# Reading an antibody interface with arsenate reductase

A lone cysteine sits in a loop of our site on Streptomyces arsenate reductase, among arginines, lysines, a few glutamates and some nonpolar side chains. What should an antibody Fv offer such a surface? Every structure and binding outcome here comes from computation, with nothing measured at the bench.

Target: MEDGFSRTVGGMEIWINPACSKCRSAIELLDAEGADYTVRRYLEDVPSEDEIRDVLERLGLEPWDITRTQEAVAKELGVKEWPRDESSRDRWVKALAEHPKLIQRPIITADDGTAVVGRTDEAVRDAASRVES

Starting design: VH: DVQLQESGPSLVKPSQTLSLTCSVTGDVDEDNQWSWIRKFPGNRLEYMGYVDYDGKTGYNPSLKSRISITRDTSKNQYYLDLNSVTTEDTATYYCANLDEDYWGQGTLVTVSA VL: DIVLTQSPATLSVTPGNSVSLSCRASQSVWMLLHWYQQKSHESPRLLIKFMDERASGIPSRFSGSGSGTDFTLSINSVETEDFGMYFCQQLGPKLFTFGGGTKLEIK

Predicted starting complex, target first:
């Protein structure tokens, strides 16, 4: 009998840059709420293009909506001048995977298939409330 | 590559306002906090406060009535004002980005009549 | 405010011996704890970031460990250039704080 595969109920994953104050605030709030989450240090454990596409689908956003255009690499690539249409989507996703500093953070994904960009206390609390039951 | 440099007076009289500028060169991360720290004679470090890119501040409670930290993002400069100084405010003042480990070289400010 | 208590206040050591410095937080800071070295007339030098990650250019004789509220800086085989002040610093979302420091001095 195999019982080694179980689903984490009420779980979340949070993409963290510890050097980001918004990320630190999100972690503090999740801990205060007693939330069950795992941490992904996405600058070290870089997400694949497929993971980024999955996250974007859960967020209901396009890759340019989560691109940090103030980053030096964003300026070097000229991403502000890139088209923001369906035919350019793969170019943006590739850039996020190759240059994970471009990814807006923190990103919180939940087992219910939703996600948020956790840059406000409200967004973080909303994510935590969805997986508590 | 990011560099920080403090500037301002090295001597301030009691009861005056100590005003320092931190000039930053290089690209800054909008999610970093920009801090002022001081080192007293005897090597004790005191965290004074911060300002973030959005202009939000946080201050050491012991200084809260006297301190103001502001910024000008167009000039990439961060400012410390400490009101009503006394000789006990004599210290080496640093600006820093503690998130990314950038420190200025420090500037000694002496408060003396 | 999160209080960081460093111990001992002074640690005397013969070069070549190993030492451990303690930093205790008044509440959990997760992994958000840095260790700095400061020599006279210099800016603080980051040694260990985020509990256990050596900063760039820091010799391997320095290491960090801990969990939540209890943190340790270890210096294996102390060298003469290692004498000076050591501070822990937490990066909480409210206000950063420093510990009171440990002075490492020659025995």
């Amino acid at each position: 009998m195999e019982d080694g595969f179980s689903r984490t109920v009420g779980g979340m994953e949070i993409w963290i840059n510890p050097a980001c104050s918004k990320c630190r605030s999100a972690i503090e709030l999740l801990d205060a709420e007693g939330a069950d989450y795992t941490v992904r240090r996405y600058l070290e454990d870089v997400p694949s293009e497929d993971e980024i596409r999955d996250v974007l689908e859960r967020l209901g956003l396009e890759p340019w909506d989560i691109t940090r255009t103030q980053e030096a690499v964003a300026k070097e690539l000229g991403v502000k001048e890139w088209p923001r249409d369906e035919s350019s989507r793969d170019r943006w996703v590739k850039a996020l995977a190759e240059h994970p500093k471009l990814i807006q953070r923190p990103i919180i994904t939940a087992d219910d298939g939703t996600a948020v960009v956790g840059r406000t206390d409200e967004a973080v609390r909303d994510a935590a409330s969805r997986v508590e039951s | 590559d990011v560099q920080l440099q403090e500037s301002g007076p090295s001597l301030v009289k009691p009861s005056q306002t100590l005003s320092l500028t931190c000039s930053v060169t290089g690209d800054v991360d909008e999610d970093n906090q920009w801090s002022w720290i001081r080192k007293f004679p005897g090597n004790r470090l005191e965290y004074m406060g911060y300002v973030d890119y959005d202009g939000k501040t946080g201050y050491n409670p012991s200084l809260k009535s006297r301190i103001s930290i502001t910024r000008d993002t167009s000039k990439n400069q961060y400012y410390l004002d400490l009101n009503s100084v006394t000789t006990e405010d004599t210290a080496t003042y640093y600006c820093a980005n503690l998130d990314e480990d950038y420190w200025g070289q420090g500037t000694l400010v002496t408060v003396s009549a | 405010d999160i209080v960081l208590t460093q111990s001992p206040a002074t640690l005397s050591v013969t070069p070549g011996n190993s030492v451990s410095l303690s930093c205790r937080a008044s509440q959990s800071v997760w992994m958000l704890l840095h260790w700095y070295q400061q020599k006279s007339h210099e800016s603080p030098r980051l040694l260990i970031k985020f509990m256990d990650e050596r900063a760039s250019g820091i010799p391997s004789r320095f290491s960090g460990s801990g969990s939540g509220t209890d943190f340790t800086l270890s210096i294996n085989s102390v060298e003469t250039e290692d004498f000076g002040m050591y501070f822990c610093q937490q990066l909480g979302p409210k206000l950063f704080t420093f510990g009171g420091g440990t002075k490492l001095e020659i025995k």

Numbering is sequential along each chain. Binder residues carry VH or VL, and the rest belong to the target. Each variant is built on the current lead, the best design so far, and compared with it.

## VH D31L

What happens when leucine replaces this CDR-H1 aspartate? Computed binding goes down sharply. VH D31 forms salt bridges with R68, R105 and R119, rests against C20 and hydrogen-bonds to S21 through backbone atoms. With leucine, no reliable pose emerges. The side chains are similar in shape, so the lost negative charge is the likely cause.

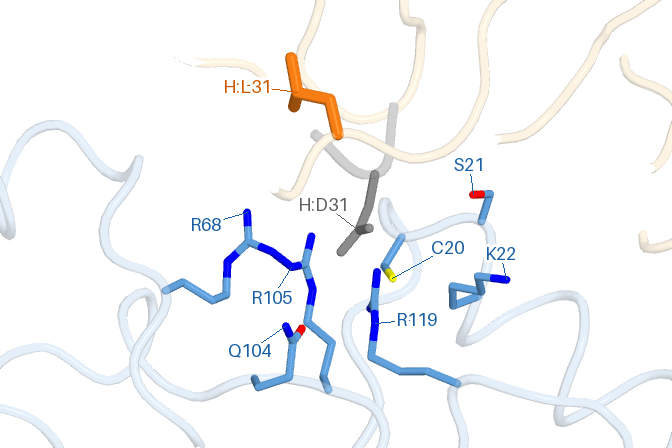
VH D31L, with the old side chain gray, the new one orange, and target residues including C20, R68, R105 and R119 blue. Throughout, dashed lines are the polar contacts of just the one model drawn; the discussion ignores those that don't recur across predictions.

## VH D29Q/D54Y

How about exchanging two other aspartates for glutamine and tyrosine? This variant scores far below the current lead. VH D29 pairs with R68 and R105, despite lying near the like-charged E71, and VH D54 pairs with K22. The variant cannot be placed on the target with confidence. Lost attraction probably matters, but we cannot apportion it between the substitutions.

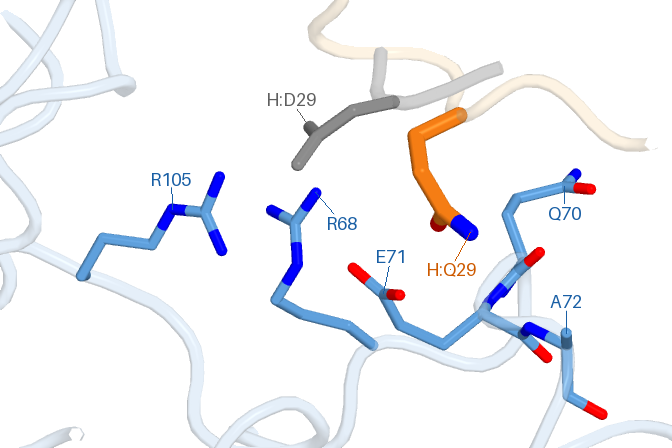
VH D29Q near R68, E71 and R105, with the variant laid onto the earlier pose.

## VL M31I

What does isoleucine do in place of methionine in CDR-L1? Computed binding goes up, and this becomes the current lead. Methionine lies against P18 and R41, whereas isoleucine keeps only R41. The contacts alone do not explain the gain, though a stiffer, branched side chain may lose less freedom on binding.

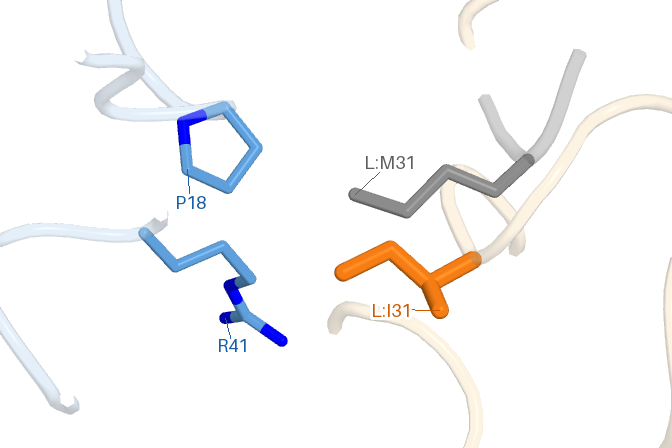
VL M31I beside P18 and R41.

## VL P93G

And if a CDR-L3 proline becomes glycine? The variant is expected to be a stronger binder, and we carry it forward. Proline presses on E28, which glycine only grazes, while VL W30 gains contact with I27. Freeing the backbone may let the neighboring loop settle against the target.

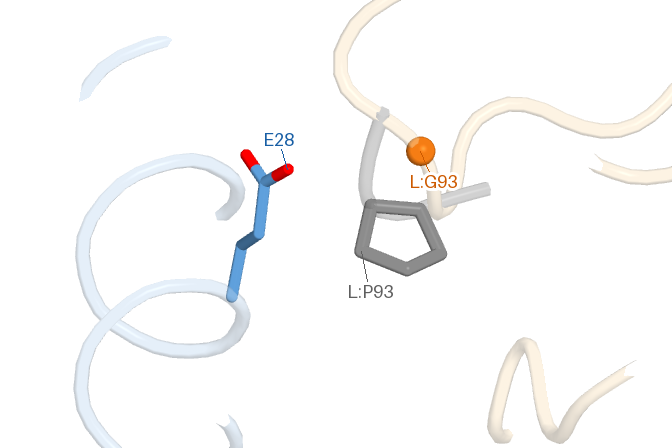
VL P93G beside E28.

## VL F96Y

What difference does a hydroxyl make here? Computed binding stays about level, so the current lead stands. Phenylalanine only brushes R24, whereas tyrosine hydrogen-bonds to it, and VH D31 gains a salt bridge with K22. These polar contacts may only repay the cost of displacing water.

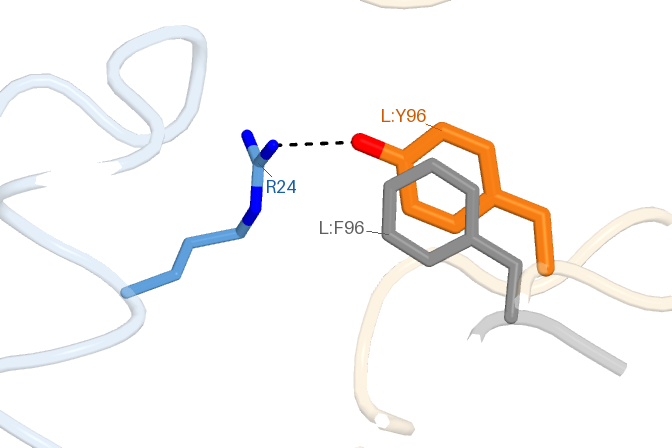
VL F96Y beside R24.

## VH D31Y / VL K94L

Suppose two charged residues become tyrosine and leucine: what follows? A far weaker binder is expected. In the current lead, VH D31 engages the arginine cluster, and VL K94 touches E28 and makes a backbone hydrogen bond with it. The variant has no trustworthy pose. VH D31L makes the missing aspartate our main suspect, although the VL substitution may contribute.

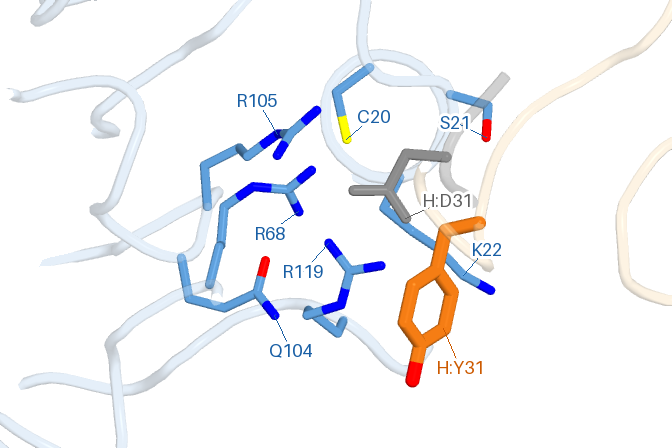
VH D31Y among C20, S21, R68, R105 and R119.

## VL W30Y

How does tyrosine compare with tryptophan in CDR-L1? It scores below the current lead. VL W30 spans I16, I27, V39 and R41, while tyrosine reaches only V39. The broader double ring appears to cover this largely nonpolar patch better, and a new salt bridge from VH D31 to K22 does not make up the difference.

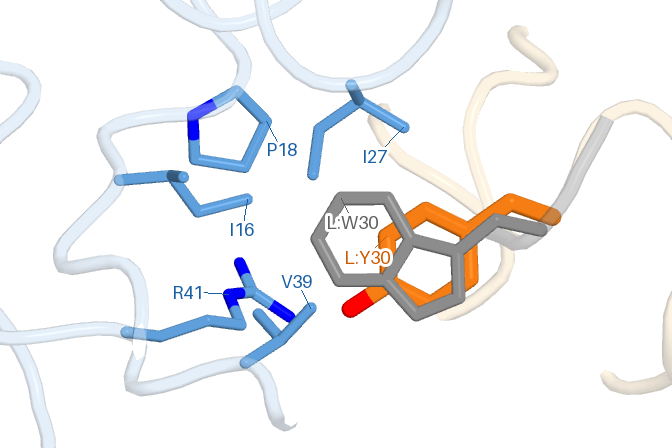
VL W30Y near I16, I27, V39 and R41.

## VL F50V

What if valine replaces the CDR-L2 phenylalanine? Computed binding goes down steeply. Both side chains contact P18 and A19, but the pose shifts. VH D99 gains hydrogen bonds to S21 and VH E100 pairs with R68, while VH D31 loses its C20 contact and a hydrogen bond to S21. The ring may act as a spacer that keeps CDR-H1 seated.

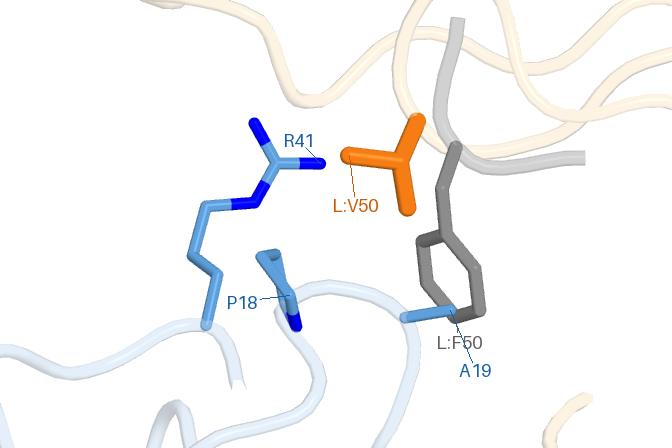
VL F50V near P18, A19 and R41, with the old binder laid onto the new pose.

## VH Q33L / VL F96Y

What comes of pairing a CDR-H1 leucine with the CDR-L3 tyrosine? The variant scores above the current lead and replaces it. Leucine lies against S21 as glutamine did, and tyrosine again hydrogen-bonds to R24. K22 switches its salt bridge from VH D54 to VH D31. Since VL F96Y alone changes little, the gain points to the leucine, by itself or together with tyrosine. A nonpolar side chain may be cheaper to bury here.

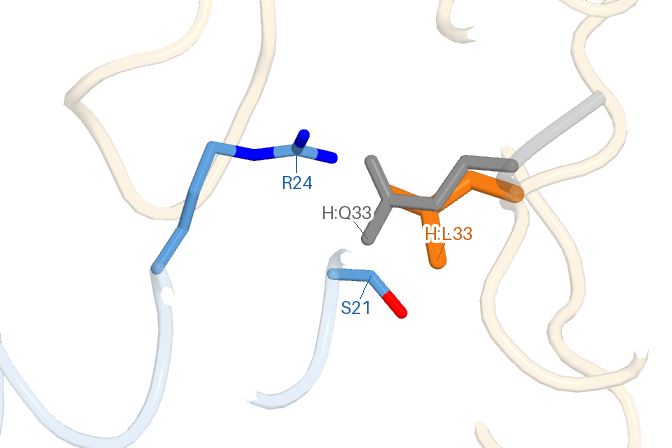
VH Q33L near S21 and R24.

## VH D99E

What does lengthening a CDR-H3 acid by one carbon do? Computed binding goes down a long way. Glutamate keeps the salt bridge with R24 and adds packing against A19 and R24, but VL W30 loses I27. The extra length plausibly nudges the partners out of register, even with the charge preserved.

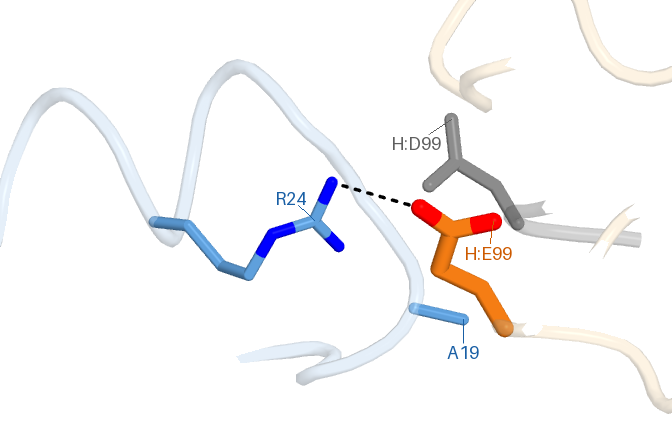
VH D99E near A19 and R24.

## VL G93P/Y96F

Where does restoring the original CDR-L3 take us? We expect a weaker binder. Proline regains contact with E28, phenylalanine rests on R24 without the hydrogen bond, and K22 returns from VH D31 to VH D54. This fits the earlier preference for glycine over proline, but does not separate the two substitutions.

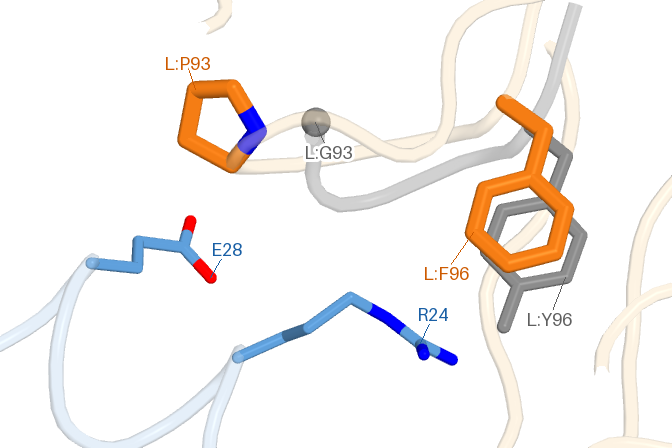
VL G93P/Y96F near R24 and E28.

## VH D31Q

How does a polar but neutral glutamine fare among the arginines? It scores far below the current lead. Aspartate's salt bridges with K22, R68, R105 and R119, and its contacts with C20 and S21, give way to a hydrogen bond with R119. VH E30 also loses R119, and VL W30 loses I27. Polarity apparently cannot stand in for a compact negative charge.

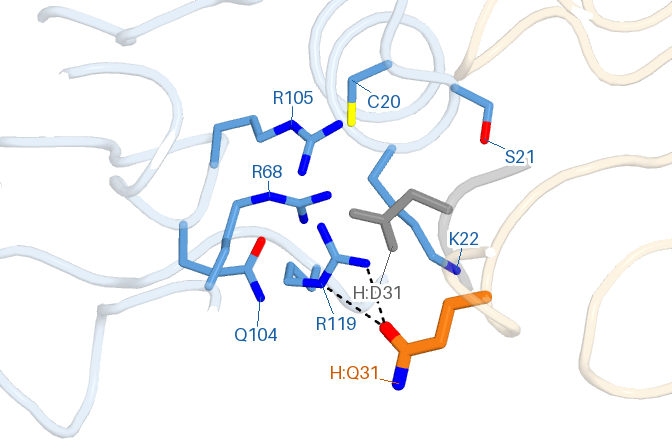
VH D31Q among C20, S21, K22, R68, R105 and R119.

## VH L33P

What about proline in place of the CDR-H1 leucine? The variant is expected to be a much weaker binder. Leucine sits against S21, which proline scarcely reaches. VH D31 loses its backbone-to-backbone hydrogen bond with S21 and its salt bridge with K22, and VH E30 parts from R119. Proline's constrained backbone probably distorts the loop.

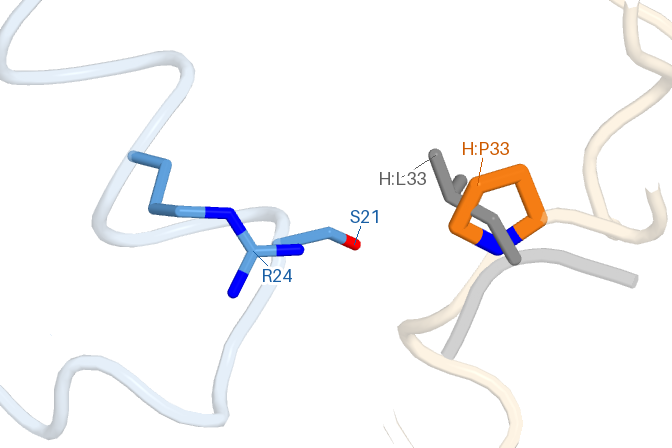
VH L33P near S21 and R24.

## VL L32F/G93Y

What do two more aromatic rings bring? The variant scores about even with the current lead and is not kept. Phenylalanine adds I27 to leucine's contacts with P18 and R24, and tyrosine meets E28, where glycine has no lasting contact. However, VL I31 loses R41, so gains and losses may cancel.

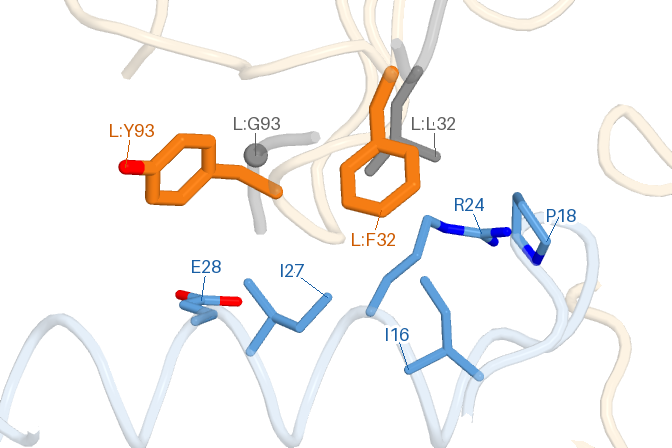
VL L32F/G93Y near P18, R24, I27 and E28.

## VH V28I/E100Y

And what if valine becomes isoleucine while glutamate becomes tyrosine? Computed binding goes down heavily. Neither residue at VH 28 holds a steady target contact, and tyrosine at VH 100 leans on A19, which glutamate only skims. These contacts do not explain the drop. Lost negative charge or altered loop shape could, but neither substitution is tested alone.

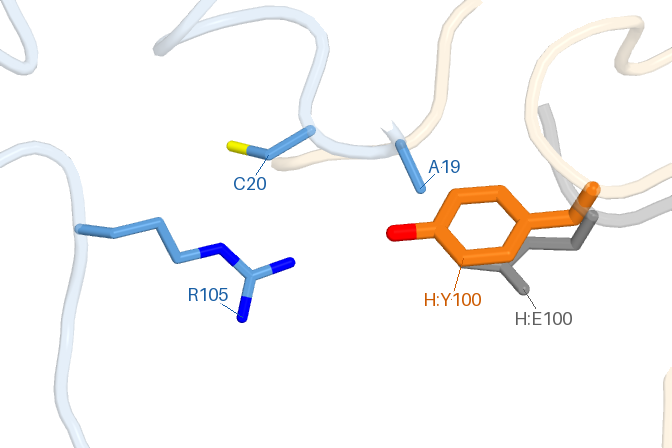
VH E100Y near A19, C20 and R105.

## What does this target want?

The best design is the variant that adds VH Q33L / VL F96Y. It carries VH Q33L and VL M31I/P93G/F96Y, has a confidently predicted interface, and is expected to be a far stronger binder than the start.

Final design: VH: DVQLQESGPSLVKPSQTLSLTCSVTGDVDEDNLWSWIRKFPGNRLEYMGYVDYDGKTGYNPSLKSRISITRDTSKNQYYLDLNSVTTEDTATYYCANLDEDYWGQGTLVTVSA VL: DIVLTQSPATLSVTPGNSVSLSCRASQSVWILLHWYQQKSHESPRLLIKFMDERASGIPSRFSGSGSGTDFTLSINSVETEDFGMYFCQQLGGKLYTFGGGTKLEIK

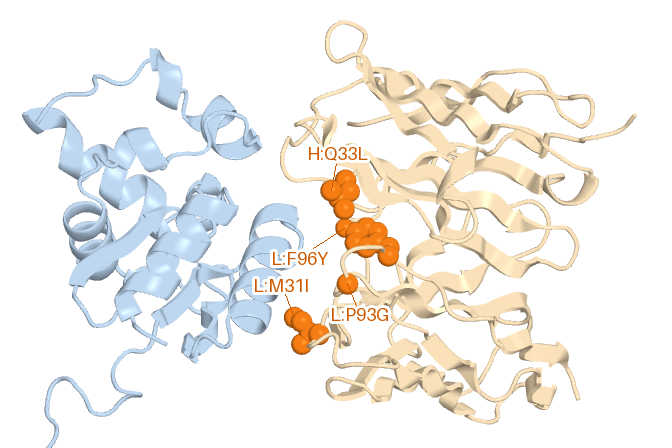
The final complex, with the target pale blue, the binder pale orange, and side chains that differ from the start as orange spheres.

Above all, the predictions favor an acidic CDR-H1 facing the basic residues around C20. VH D31 is its center, supported by VH D27 at K75, VH D29 at R68 and R105, and VH E30 at R119. Nearby, they favor leucine at VH 33 against S21, and a short acid at VH 99 for R24, with VL Y96 as a companion.

On the VL side, the predictions favor tryptophan at VL 30 across I16, I27 and V39, isoleucine at VL 31 against R41, phenylalanine at VL 50 over P18 and A19, and glycine over proline at VL 93.

They argue against neutralizing VH D31, lengthening VH D99, shrinking VL W30 or VL F50, and putting proline at VH 33. Extra contacts alone do not reliably raise computed binding, so judge each substitution by what it also does to the rest of the interface.